Client: The target is a universal stress protein from Pseudomonadota.

Target sequence: MYKAILLAVDLAHESSWKKAIPVALKMAMTFGAKLHVVTVVQDIRTAMVAQYFPDDYEEKITRKAAEGLTALVAREMPGVDVTEHVAVGQVYREVVRVAEDNGCDLIVMASHRPELADILIGPNADHVARHTSASVLIVRE

Starting minibinder sequence: RSLAEDIEIMLEFVDWMQENAHKFSKDAQKKIAKHKKIFEKYLKQARAAKTKKEEQKVLKKFQKAAKEFFNILIDEAEEPVMLFALFYFANAAQ

Backbone model:
Amino acid sequence: MYKAILLAVDLAHESSWKKAIPVALKMAMTFGAKLHVVTVVQDIRTAMVAQYFPDDYEEKITRKAAEGLTALVAREMPGVDVTEHVAVGQVYREVVRVAEDNGCDLIVMASHRPELADILIGPNADHVARHTSASVLIVRE
Amino acid sequence: RSLAEDIEIMLEFVDWMQENAHKFSKDAQKKIAKHKKIFEKYLKQARAAKTKKEEQKVLKKFQKAAKEFFNILIDEAEEPVMLFALFYFANAAQ
Repeated sequence: MYKAILLAVDLAHESSWKKAIPVALKMAMTFGAKLHVVTVVQDIRTAMVAQYFPDDYEEKITRKAAEGLTALVAREMPGVDVTEHVAVGQVYREVVRVAEDNGCDLIVMASHRPELADILIGPNADHVARHTSASVLIVRE
Repeated sequence: RSLAEDIEIMLEFVDWMQENAHKFSKDAQKKIAKHKKIFEKYLKQARAAKTKKEEQKVLKKFQKAAKEFFNILIDEAEEPVMLFALFYFANAAQ
């Protein structure tokens, strides 16, 4: 049924992956699906705040995001063949793009309430569902 | 958005970091406190600025201090929480 699954995680919020990772793993095992995971680094290059960040911020933050994602996968998904993705841009757009580029027919996302930033289930999950032909599974807390 | 508003957003972020001090090293906590005082000083100067020239002078000082602050935090961040905290400032300024 599902051939490739994309799990979206927010490295800053455990609630974005604590319950969603087991669900994505079970779905991948049940359907024999390839498993992908994506984390999105927000692009601030066009924002007025870019003037306050060091010139190499994107390179440094992207590297730390990649390291954090690899560590998360190793810790929470041991022995699982997972393709890792770090994207830069708007969360919902990058999730849809990565799913499309990799032939993912299911997107798994958590509903969570981050203390500081975007609510994954609110605008992002809604926008993902409206902008993809893939099935979207929202994992509730 | 005005310079004063940008500095106010930065101070909200700094307040968040102090409320979450346990996620930072003692050395980072000291640097956060040091920069809070610097940003408070620049907020007062930004609010008192009467000309674009005065405002531009404060902007340059704030830019330099902010870049130094973020560079320190990026280099010292050991957890995904620091990456998220840095993006909070970017989103709040939108």

Consultant: All structures and binding effects discussed here are computed, not measured.

Client: What happens when binder Gln63 changes to Leu? In helix 3, the glutamine hydrogen-bonds to target Gln51 and rests against Tyr52.

Consultant: Predicted affinity is higher, and this variant becomes the baseline. Leucine gives up the hydrogen bond but touches both target residues, suggesting that nonpolar contact can make up for it.

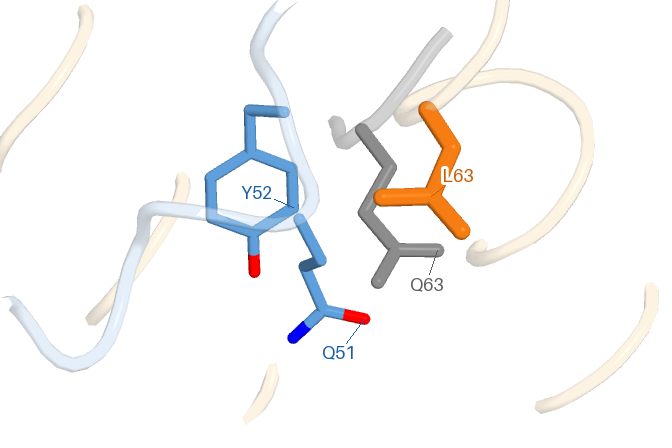
Gln63 to Leu beside target Gln51 and Tyr52, with the old side chain gray, the new one orange and target residues blue. These views use one predicted model apiece and draw its polar contacts as dashes; the text follows the consensus of the predictions, so the two can differ.

Client: What about Ala66 to Met, Lys67 to Asp and Pro80 to Gln together? Ala66 touches target Tyr52. Lys67 contacts target Tyr52, Phe53 and Pro54, with a backbone hydrogen bond to Tyr52. Pro80 grazes target Leu11 and Ala12.

Consultant: The combination is predicted to be severely damaging, so the baseline stays. No reliable binding pose emerges. Methionine may crowd target Tyr52, and aspartate lacks lysine's long carbon chain, but neither effect is isolated.

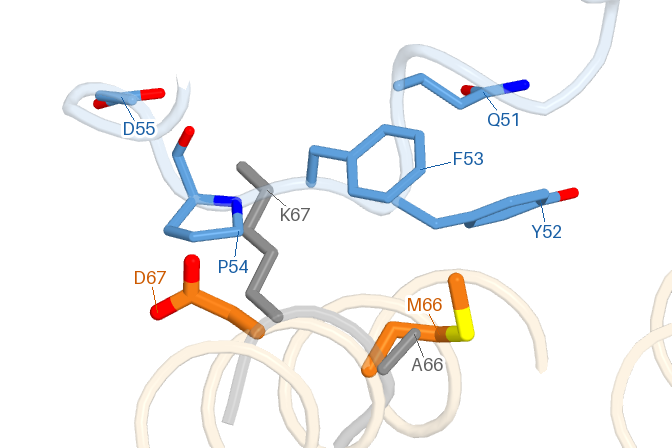
Lys67 to Asp and Ala66 to Met, overlaid on the baseline pose near target Tyr52, Phe53 and Pro54.

Client: In helix 4, binder Leu86 leans on target Tyr57. How does Leu86 to His fare?

Consultant: It is predicted to be tolerated, with no clear gain, and is not kept. Histidine hydrogen-bonds to target Tyr57 and the Gln42 backbone, and reaches Val41, Ile44 and Ile61. Binder Asn71 and Asp75 lose their polar links to target Lys60, possibly cancelling the benefit.

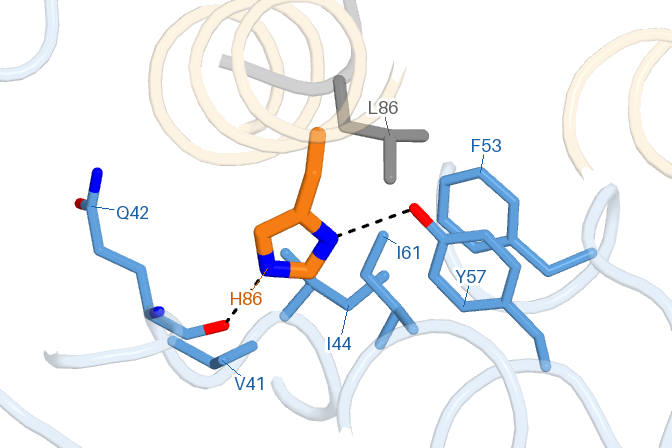
Leu86 to His among target Val41, Gln42, Ile44, Tyr57 and Ile61.

Client: And Arg1 to Tyr? At the binder's tip, the arginine touches target Met48.

Consultant: That is expected to hurt badly, so arginine stays. The binder cannot be placed with confidence, and that small contact does not explain so large an effect.

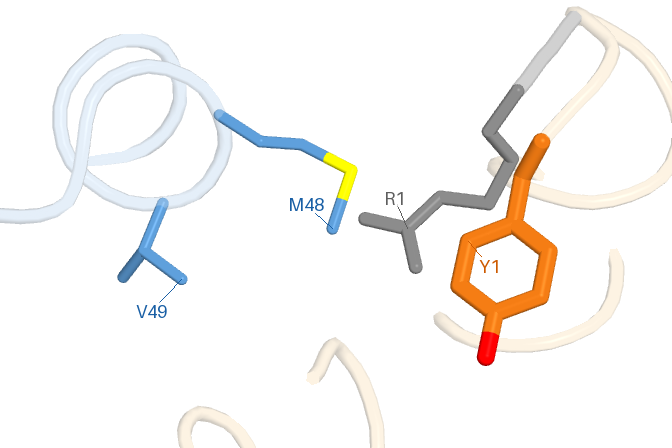
Arg1 to Tyr near target Met48 and Val49.

Client: What does Ala66 to Val do, where helix 3 meets target Tyr52?

Consultant: Predicted affinity is far lower, and alanine remains. There is no trustworthy pose to inspect. Valine branches close to the backbone, so it may fit poorly against the target ring or destabilize the helix.

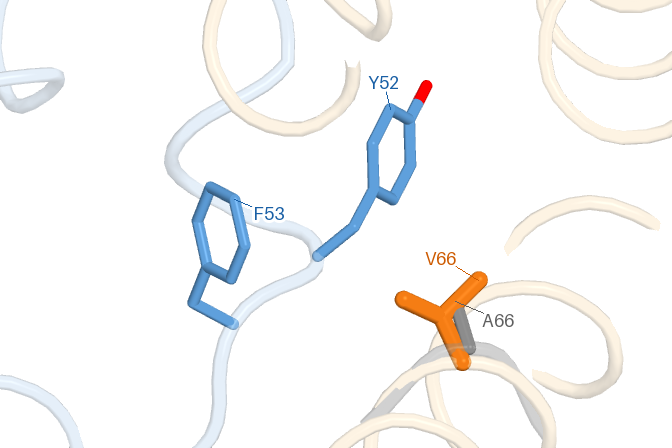
Ala66 to Val, overlaid on the baseline pose beside target Tyr52 and Phe53.

Client: Suppose helix 4 takes Leu83 to Phe, Leu86 to Gln and Phe87 to Asn. The old residues touch target Leu11, Tyr57 and Gln42, respectively.

Consultant: This set is computed to be unfavorable and is dropped. Phe83 spreads onto target Ala12, Ile61, Lys64 and Ala65. Gln86 hydrogen-bonds to target Tyr57 and the Gln42 backbone, and Asn87 also bonds to Gln42. However, binder Asp75 loses its salt bridge to target Lys60. The new bonds may not repay that loss and the cost of removing water from polar groups.

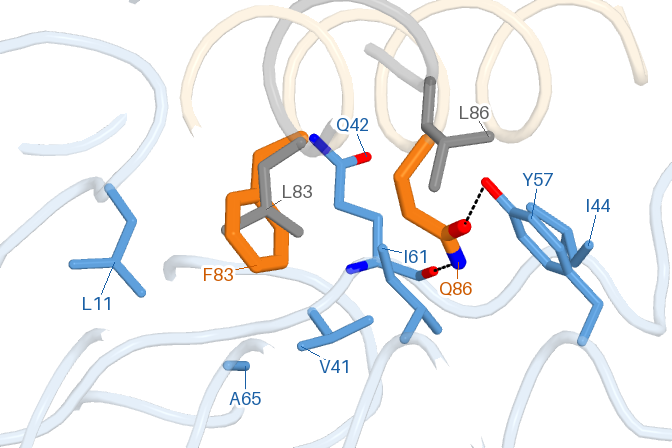
Leu86 to Gln and Leu83 to Phe near target Leu11, Gln42, Tyr57 and Ile61.

Client: How about Phe70 to Ile with Met82 to Gln? Phe70 in helix 3 meets target Phe53, while Met82 in helix 4 lies against target Ile61 and Lys64.

Consultant: The pair is expected to hurt, leaving the baseline unchanged. The pose is uncertain. Losing an aromatic ring or making a nonpolar contact polar could each weaken packing.

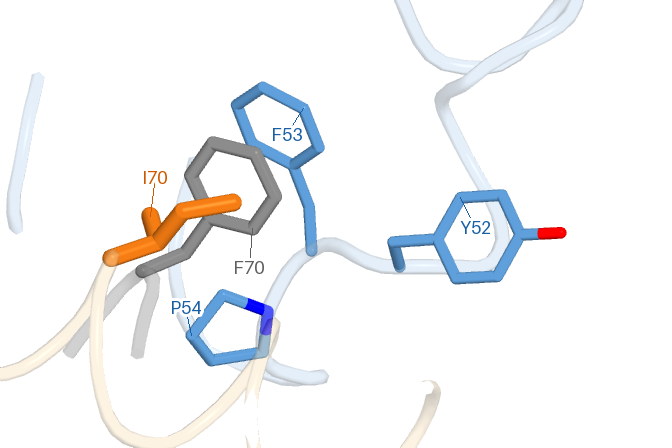
Phe70 to Ile beside target Tyr52, Phe53 and Pro54.

Client: Consider Leu63 to Ile, Pro80 to Tyr and Phe89 to Met. Leu63 touches target Gln51 and Tyr52, Pro80 skims target Leu11 and Ala12, and Phe89 contacts target Val49 and Phe53.

Consultant: Predicted affinity is lower, and none is kept. Without a dependable pose the cause is unclear, though altered side-chain shapes around target Tyr52 and Phe53 could contribute.

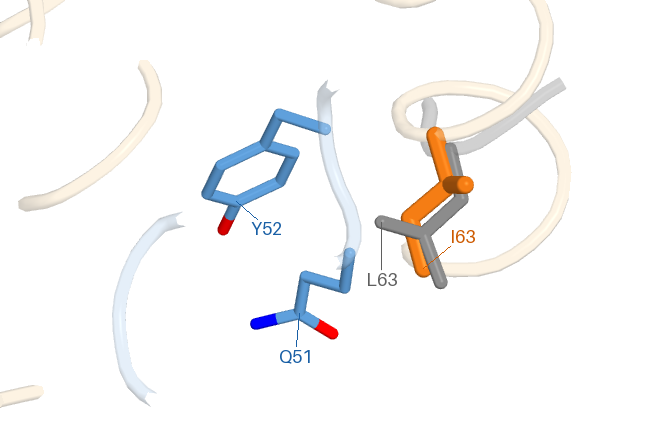
Leu63 to Ile next to target Gln51 and Tyr52.

Client: What of Lys67 to Val with Phe84 to Trp? The lysine lies along target Tyr52, Phe53 and Pro54, and the phenylalanine touches target His13.

Consultant: Together they are computed to be highly unfavorable, so the baseline holds. No convincing complex is modelled. Valine may lack lysine's reach, or tryptophan may be too bulky.

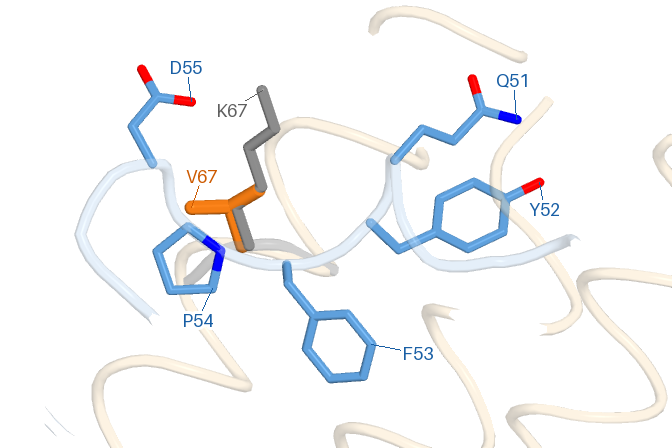
Lys67 to Val, overlaid on the baseline pose near target Tyr52, Phe53 and Pro54.

Client: Binder Met17, in helix 1, has no consistent contact with the target. What follows from Met17 to Leu?

Consultant: Predicted affinity is essentially unchanged, and methionine stays. Leucine also sits away from the target, probably making this exchange of similar side chains unimportant to the interface.

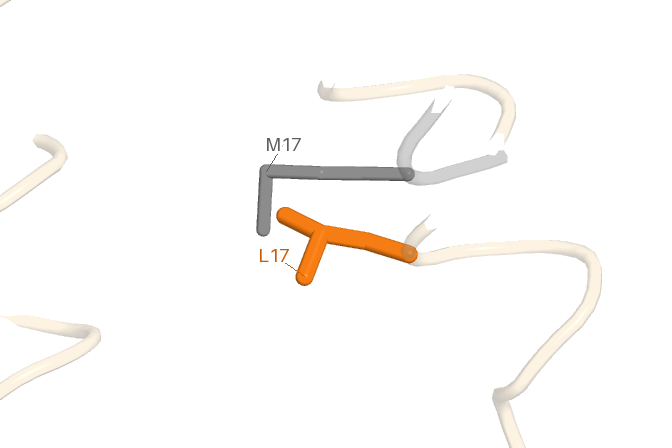
Met17 to Leu, with no target residue close enough to show.

Client: And Glu79 to Pro? At the start of helix 4, the glutamate touches target Lys64 and Gly68.

Consultant: This change is predicted to be strongly advantageous and joins the baseline. Proline touches the same residues, so new partners do not explain it. Proline often suits a helix's first turn, and its rigid ring may hold this junction in a useful shape.

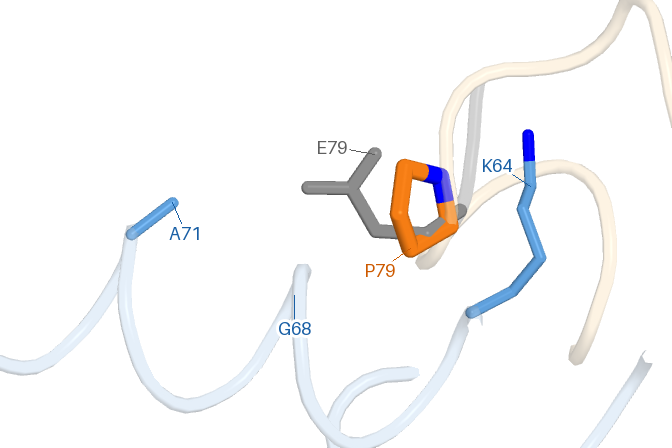
Glu79 to Pro beside target Lys64, Gly68 and Ala71.

Client: On that baseline, what about Ala66 to Ile, again facing target Tyr52?

Consultant: It is predicted to be damaging and is set aside. Isoleucine still touches the ring, but neighboring binder Lys67 loses its backbone hydrogen bond to target Tyr52 and its salt bridge to target Asp55. Like valine, it suggests that this position has little room for bulk.

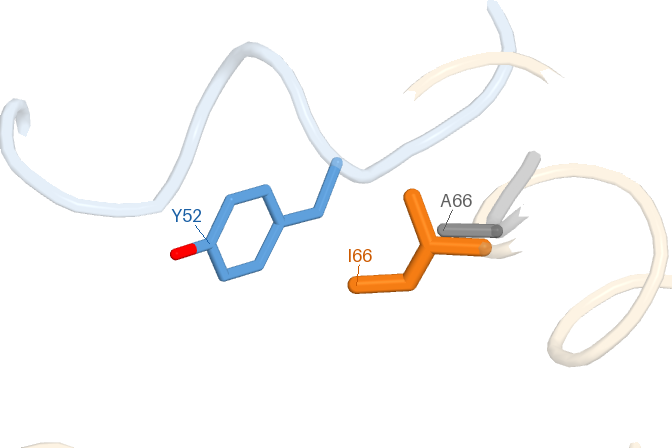
Ala66 to Ile against target Tyr52.

Client: How do Phe84 to Tyr, Leu86 to Tyr and Ala93 to Thr fare in helix 4? Phe84 now touches target Ala12 and His13, Leu86 meets target Phe53 and Ile61, and Ala93 brushes target Val49.

Consultant: Predicted affinity is much lower, so the baseline stands. Tyr86 makes broader contact and hydrogen-bonds to the target Gln42 backbone, while Thr93 settles against target Val49. Yet Tyr84 loses target His13, and the salt bridge from binder Asp75 to target Lys60 disappears. These shifts do not clearly account for the size of the drop.

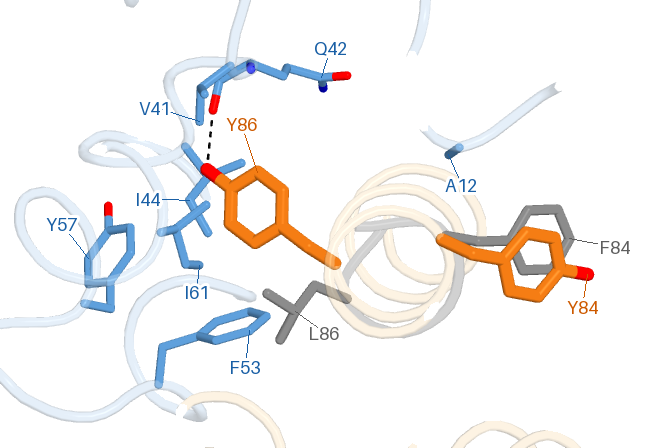
Leu86 to Tyr and Phe84 to Tyr near target Ala12, Gln42, Phe53 and Tyr57.

Client: What if Leu63 to Gln restores the starting residue, alongside Phe89 to Tyr? Leu63 contacts target Gln51 and Tyr52, and Phe89 contacts target Tyr52 and Phe53.

Consultant: The pair is expected to help, and both enter the baseline. Gln63 regains its hydrogen bond to target Gln51, while Tyr89 rests on target Val49 and Phe53. The earlier preference for leucine hints that tyrosine contributes, but the background differs and neither change is isolated here.

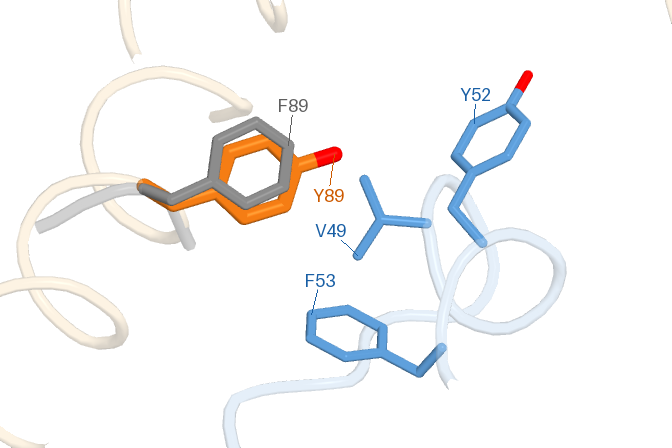
Phe89 to Tyr beside target Val49, Tyr52 and Phe53.

Client: Take Phe84 to Glu, Leu86 to His and Ala90 to Leu. Phe84 touches target His13, Leu86 touches target Ile44, Tyr57 and Ile61, and Ala90 touches target Ile44.

Consultant: This combination is computed to be favorable and becomes the baseline. Glu84 contacts target Ala12, His86 hydrogen-bonds to target Tyr57 and the Gln42 backbone, and Leu90 spans target Gln42, Ile44 and Phe53. Fuller nonpolar packing beside those bonds may explain the gain. His86 alone is neutral on an earlier baseline, so the credit belongs to the set.

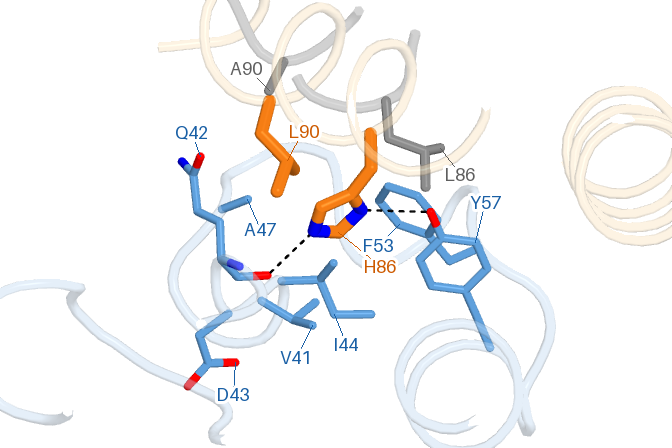
Leu86 to His and Ala90 to Leu among target Gln42, Ile44, Phe53 and Tyr57.

Client: Binder Phe70 now sits against target Phe53, Pro54 and Tyr57. What does Phe70 to Arg do?

Consultant: Predicted affinity is lower, so phenylalanine stays. Arginine keeps target Phe53 and Pro54 but loses Tyr57, and binder Leu90 slips off target Phe53. A flexible, charged chain probably suits this cluster of rings less well than an aromatic one.

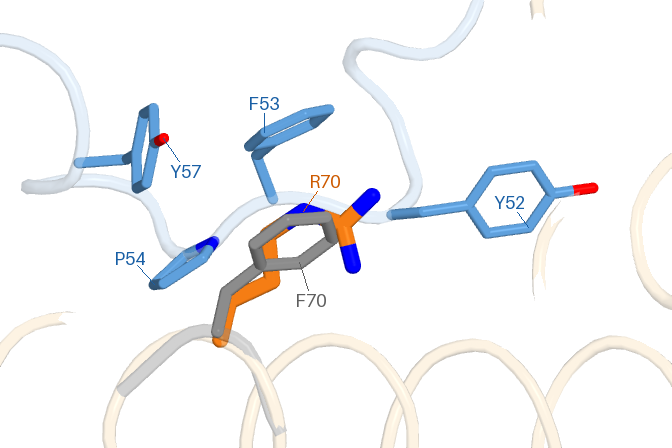
Phe70 to Arg near target Phe53, Pro54 and Tyr57.

Client: And Leu83 to Tyr with Ala93 to Ile? Leu83 contacts target Leu11, Ile61 and Ala65, and Ala93 contacts target Val49.

Consultant: They are predicted to be damaging and are not adopted. Tyr83 adds hydrogen bonds to the target backbone at Lys64 and Ala65, and Ile93 keeps target Val49. Meanwhile, binder Tyr89 loses target Val49, and binder Asn71 loses its bond to target Lys60. The larger side chains may displace useful contacts.

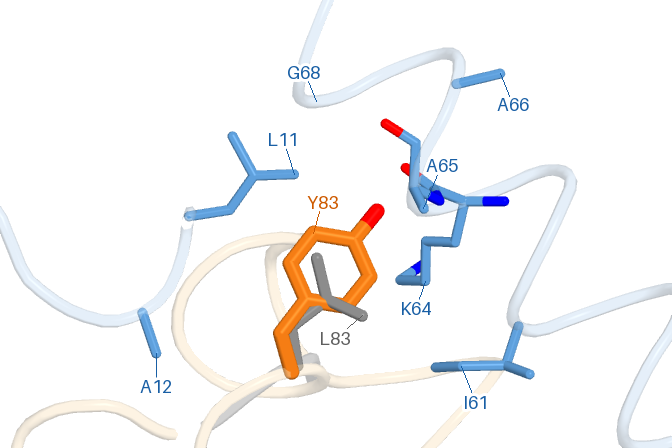
Leu83 to Tyr among target Leu11, Ile61, Lys64 and Ala65.

Client: Which variant is best overall?

Consultant: The one carrying Glu79 to Pro, Phe84 to Glu, Leu86 to His, Phe89 to Tyr and Ala90 to Leu. Its predicted affinity is far higher than the starting design's, and its interface is modelled with confidence.

Final sequence: RSLAEDIEIMLEFVDWMQENAHKFSKDAQKKIAKHKKIFEKYLKQARAAKTKKEEQKVLKKFQKAAKEFFNILIDEAEPPVMLEAHFYYLNAAQ

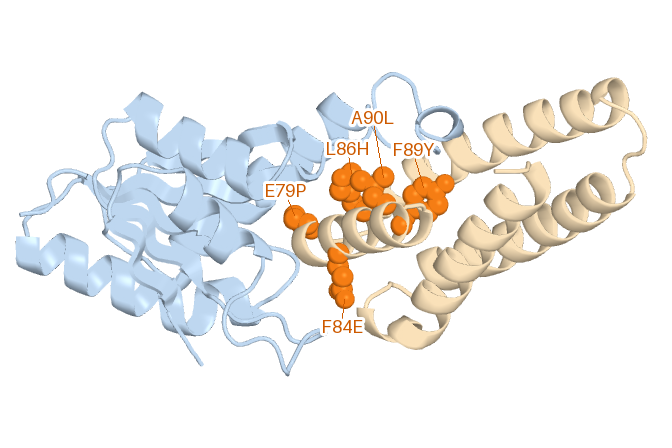
The whole final complex, with the target pale blue, the binder pale orange and side chains that differ from the start as orange spheres.

Client: So what does this target want from a binder?

Consultant: The predictions favor close packing by helices 3 and 4 around target Tyr52, Phe53, Tyr57 and Ile61. In helix 3, that means a small Ala66 and an aromatic Phe70, with glutamine or leucine at position 63. Helix 4 does best starting with Pro79 and combining a hydrogen-bonding His86, an aromatic Tyr89 and a nonpolar Leu90, though the gains involving those last three come only in groups. Binder Lys67, Met82 and Leu83 also seem worth keeping, again on evidence from combined changes.

The predictions argue against enlarging binder Ala66, removing the ring of Phe70 or replacing Arg1 with tyrosine. They also caution against adding bulk or hydrogen bonds for their own sake, since several variants gain contacts locally, lose others nearby and end with lower predicted affinity.